The target is a DNA-binding transcriptional regulator of the LysR family from Actinomycetes.

Target sequence: MDVDLRLVRYFTVVAEHGNVHRAATALRIAQPSLSRQIQRLEAGLGVRLFDRTNRGSRLTAAGEAYLAEARGLLRAAERARNRARAAADPGTLVIGYTGNLPVTAAVRELRLRYPRATVHTRHLLCADVRPALLDRRVGAVLARLPFPSAGLDLGVLYEHPRVLVMPADHRLAGRDAVTLADFADVPLVRYADPALDAYWRVDPRPDGAPAPDGPLALTVEDKLELVATGDALTLAPADERPDTLRSDLTAVPVRDLPPSTVVLATRAGTTDPMIDDLRTVLTPR

Starting binder sequence: DYEELKKLGVKLFKKFVKLNLSSEEDIRKVEEEVKSRDDLNEDEIFIALALFKQWLSIRQYAQSQ

The predicted pose of the binder on its target:
């Protein structure tokens, strides 16, 4: 049975954008061409993957089921490509990282120690850490928990206390520390990823109550602007880059939350001297 | 349903506390129980266990204060 991976990829892009017009723009192809390619995929499968004949595109039940499988097929194709390339040129390490975790010094040090190796970086969302490792798109990832980690080795590198970030003139700003109770009714910025949202809003709270609703942020900059304008507060790790916090913001430790954990993630059983050195360079003295 | 997964995570934690469990073996048993459910996919299993582990970590941290 032949699977056309180009059609599979087009399907995933349409599903991600929810709109054929935006998907066609992202793919740099004409919208009628993209629509025809989706129709070819649907005809080959014998099912509709999207509802509606207009340009709004919602997944059907079959579309939801196929999306998970489609992502798996694309990952398998990329893994096959990466294995072939590694066999031809084994001196490449791609270092993934999440959020704004610092990788520059480690990359520079690895390039000094291994001048014939190729060292690249790749930013990942937390949900992408495990697939990127298992598909061999990256060799190691600097990441903050929580994220799915079945099949991975996690080496703890460091922890950061959780802090409450607020406008510099906020009523809580002068305190040495706060508790969850001190901001129980205050909206916190929401995340699209459910595990991150539950973690960084502490939702539900330890007494079982829901955390207050808050505005959604899709980027760190959007999050910080929502806080600066007073629309919400946010929990964040301390000391990620303490000298880079905006001057209109301040941070106060939360004394009744455990610290957040940063790990180096690899495929289980990885042995690689360059990755061993990476771990050493990333571990604080 | 994300709200139901949050409730499951909290329920697992409350059962863990009620039964006075504390060991790493007890934690593994909770993990294996959730992983064996045929009504949850891998993402749902992760979310439920992440919520369980968060509440467990908060309780353990409060006890160490």

Every structure and every effect on binding described here is computed, not measured.

What happens to affinity for the target when I58Q is introduced into the binder, whose I58, in helix 3, rests against the target's P206, L257 and P258? Predicted affinity falls, and the starting design remains the incumbent. Q58 keeps P258 and hydrogen bonds to the target's R162, but the binder's Q54 loses its own bond to R162, and its F46 comes away from P146 and A195. A polar amide is probably a poor match for a patch of proline and leucine.

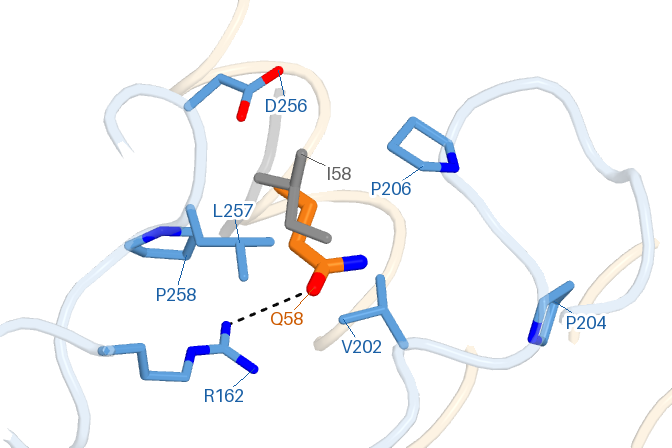
I58Q with the target's R162, P206, L257 and P258; in the close-ups the old side chain is gray, the new one orange and the target's residues blue. Here and below, any dashes link polar atoms that lie close in one sampled model; a bond that most other predictions lack is treated as absent in the text.

Would you expect I58A, which shortens the same side chain beside the target's P206, L257 and P258, to destabilise the complex? Yes, the complex is predicted to be greatly destabilised. No reliable binding arrangement emerges, so there are no new contacts to inspect. Alanine is nonpolar, but a lone methyl group presumably cannot cover the patch.

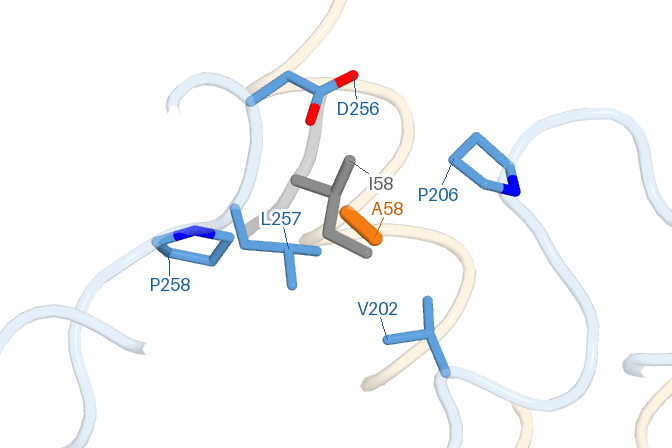
I58A with the target's P206, L257 and P258.

How does binding shift, if at all, with F46Y, given that the binder's F46, in helix 3, lies against the target's P146, F147, P148 and A195? Predicted binding hardly shifts, and the incumbent stays. Y46 retains all of these except P146 and adds a hydrogen bond to the backbone of F147. The aromatic ring seems to do the work, with the hydroxyl bringing no net gain.

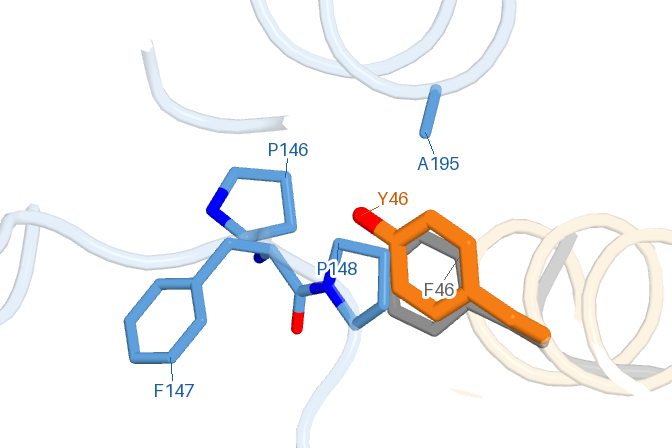
F46Y with the target's P146, F147, P148 and A195.

Suppose the incumbent acquires both Q54N and Y61I in helix 3. Q54 hydrogen bonds to the target's R162 and the backbone of A198 and leans on Y199, while Y61 covers D256, L257 and P258. Which way does binding move? Probably nowhere: the prediction stays about flat, and neither substitution is kept. N54 still reaches R162 and Y199, but I61 touches only D256. The binder also sits differently, which may offset the lost contacts, so we cannot call either substitution harmless alone.

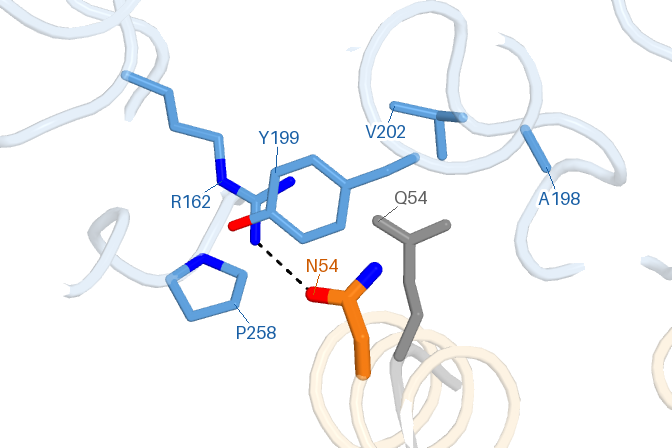
Q54N with the target's R162, A198 and Y199.

Should Y61M, which replaces the binder's ring over the target's D256, L257 and P258, give a mutant that binds worse than the incumbent? Yes, it is expected to bind worse. M61 touches the same residues, and the binder's S57 even gains contact with P258, so the contacts do not explain the decline. A flexible chain may pack less snugly than a ring, though the isoleucine mutant, in its different pose, managed without one.

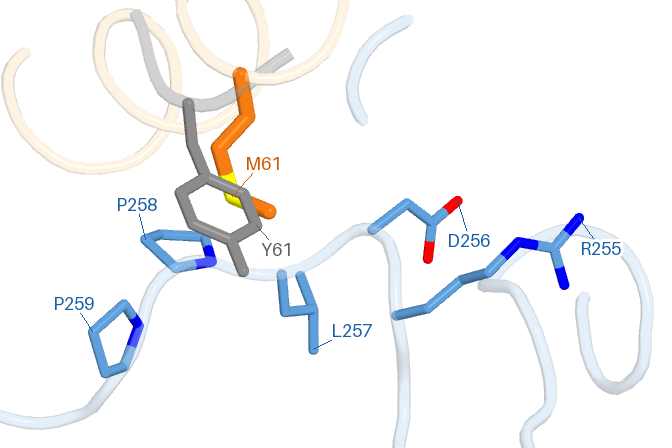
Y61M with the target's D256, L257 and P258.

The binder's K6, in helix 1, forms a salt bridge with the target's D203, packs against D203 and P204, and lies near the positive R201. What happens to affinity with K6E? Computed affinity falls. E6 loses the salt bridge and the packing, and puts its negative charge beside D203. Trading attraction for repulsion probably outweighs any relief near R201.

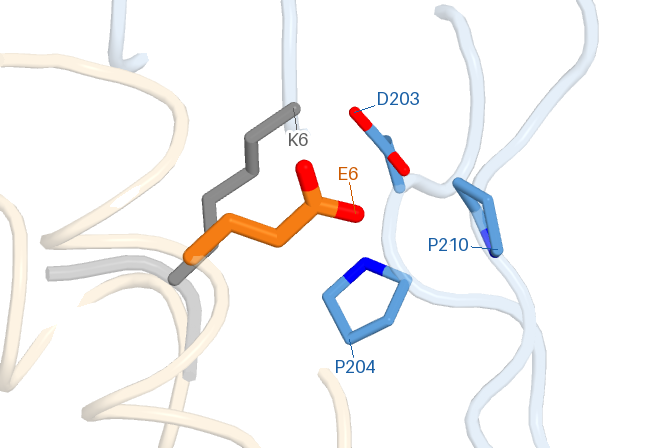
K6E with the target's D203 and P204.

Would you expect K6Y together with I58V to destabilise the complex, when they alter the binder's salt bridge to the target's D203 and its packing on P206, L257 and P258? Yes, the modelled complex is less stable. Y6 merely grazes D203. V58 keeps isoleucine's partners and adds the target's V202, while the binder's Q54 loses its bond to R162. The missing salt bridge is a plausible cause, as with K6E, but the two substitutions cannot be judged separately.

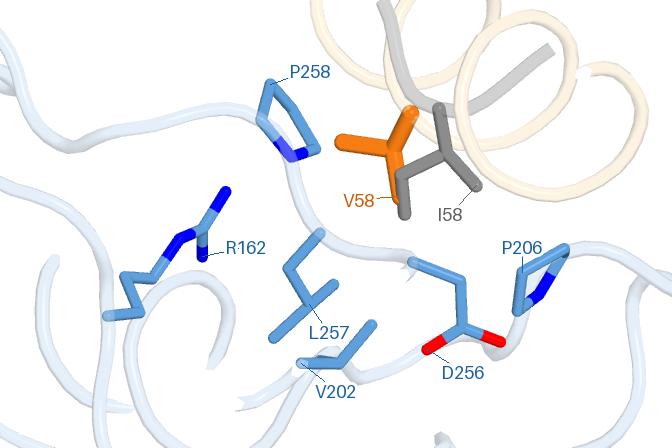
I58V with the target's R162, V202, P206, L257 and P258.

How does binding shift with V10I, which enlarges a helix 1 side chain resting on the target's P204? It is predicted to stay much the same, so the starting design is still the incumbent. I10 rests on that same proline, and its extra carbon apparently finds nothing more to hold.

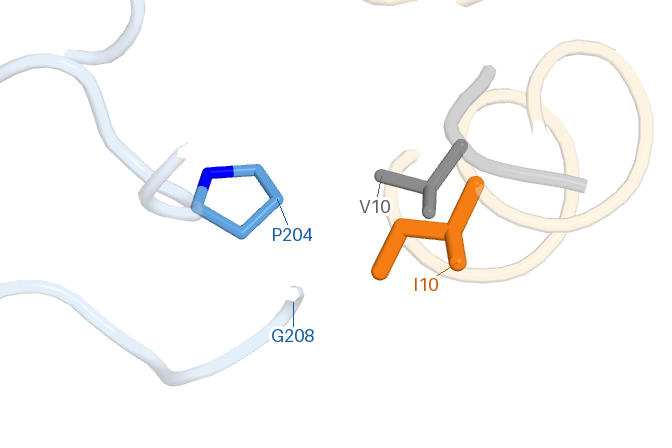
V10I with the target's P204 and G208.

If the incumbent acquires Q54R, changing the amide that bonds to the target's R162 and A198 backbone and lies against Y199, which way does binding move? Sharply downward, by prediction, and the mutant has no dependable placement on the target. A long, positive side chain would probably crowd and repel R162, whereas neutral glutamine and asparagine can both accept a hydrogen bond from it.

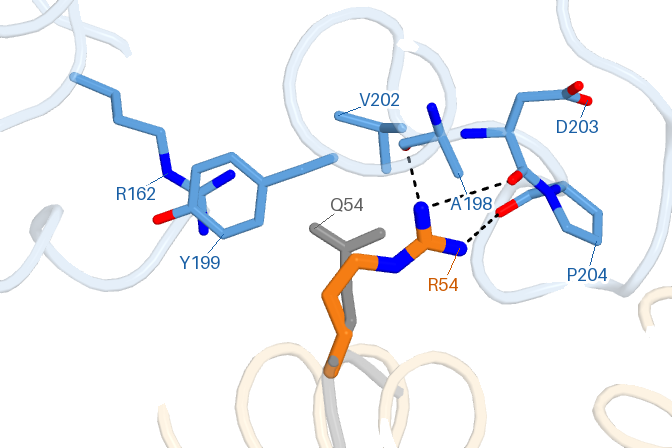
Q54R with the target's R162, A198 and Y199.

The binder's W55, in helix 3, packs against the target's P204 and P206 and hydrogen bonds to the backbone of R205. Should the W55R mutant bind worse than the incumbent? No, it is expected to bind better, and it becomes the incumbent. R55 gives up those contacts and hydrogen bonds to the backbone of P206. Arginine's flexible reach may suit this loop's carbonyl oxygens, and the acidic D203 and D207 are nearby, but the contacts alone do not account for the gain.

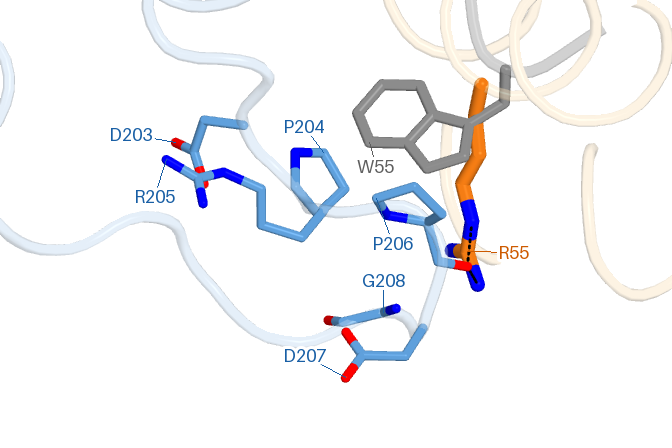
W55R with the target's loop from D203 to G208.

What happens to affinity when F46L is introduced into this new incumbent, removing the ring that meets the target's P146, F147, P148 and A195? Predicted affinity falls steeply, and no trustworthy complex forms. Since tyrosine is tolerated here, greasiness alone seems insufficient: these prolines and the phenylalanine probably favor a broad, flat aromatic face.

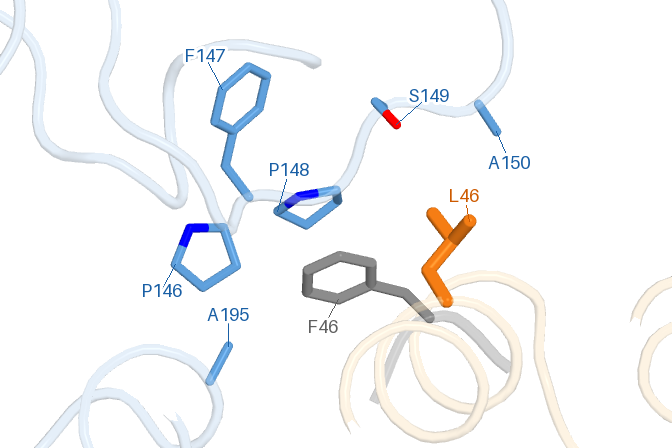
F46L with the target's P146, F147, P148 and A195.

Would you expect A50V, at a helix 3 position with no consistent target contact, to destabilise the complex? No, the complex is predicted to be stabilised, and A50V joins W55R in the incumbent. V50 reaches the target's P146, probably filling spare room beside the binder's F46. Elsewhere, the binder's Q54 gains a hydrogen bond to the backbone of Y199, and its Y2 trades packing on P194 for a hydrogen bond to D203.

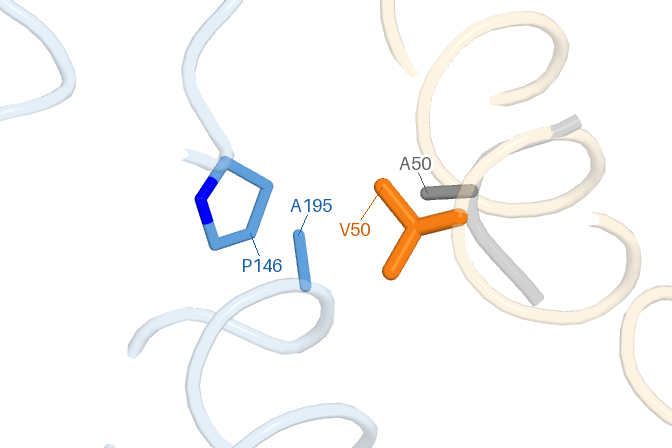
A50V with the target's P146 and A195.

How does binding shift with I47P and S57N together in helix 3, where I47 packs on the target's P194 and S57 just brushes P258? The prediction shifts far downward, with no convincing bound arrangement, and both are dropped. Proline is the likelier cause, since it lacks the backbone NH that a helix needs and could distort the main binding helix, but neither substitution is tested alone.

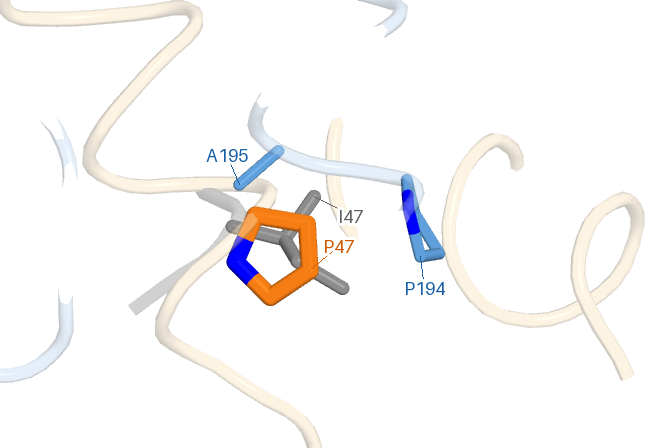
I47P with the target's P194 and A195.

Suppose the incumbent acquires G9S and L19E, both in helix 1 and neither at a position in regular contact with the target. Which way does binding move? Upward, according to the prediction, and both are kept. Neither new residue makes a lasting target contact, yet the binder's Y2 now packs on A198, V50 on A195 and R55 on P206. The effect seems indirect: replacing a flexible glycine might steady the helix, and glutamate might suit its surroundings better than leucine. We cannot assign the credit to either.

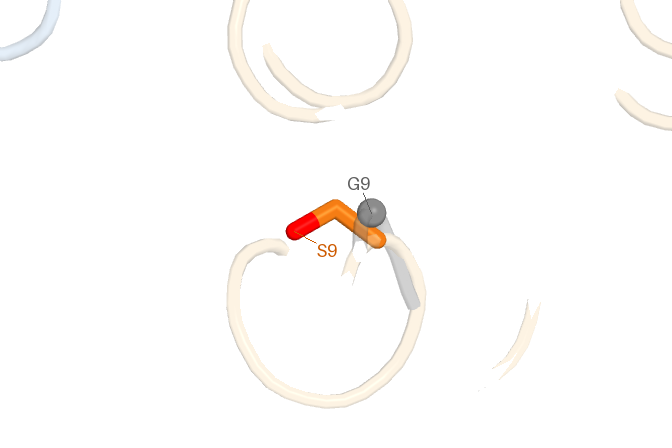
G9S, with no target residue close enough to be drawn.

The best design overall carries G9S, L19E, A50V and W55R. It is predicted to bind far better than the starting design, with a confidently modelled interface.

Final binder sequence: DYEELKKLSVKLFKKFVKENLSSEEDIRKVEEEVKSRDDLNEDEIFIALVLFKQRLSIRQYAQSQ

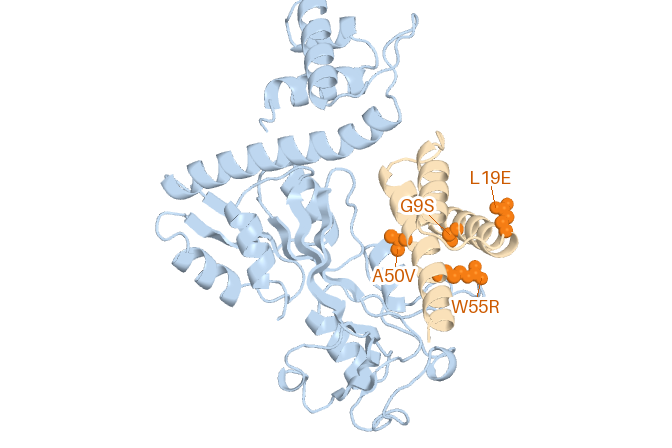
The whole final complex, with the target pale blue, the binder pale orange and the side chains that differ from the start as orange spheres.

What, then, does this target want from a binder? The predictions favor an intact helix 3 laying nonpolar side chains against proline-rich loops: an aromatic ring at binder position 46 for the target's P146 to P148, valine at 50 beside it, and isoleucine at 58 with tyrosine at 61 around L257 and P258. The binder's I47 and L51 add packing on P194 and A198. Among polar contacts, the predictions favor a neutral amide at 54 for the target's R162, arginine at 55 for the P206 backbone, and lysine at 6 for D203, which the binder's Y2 also reaches. They argue against leucine at 46, a tiny or polar side chain at 58, methionine at 61, an acid at 6, arginine at 54 and, probably, proline within helix 3.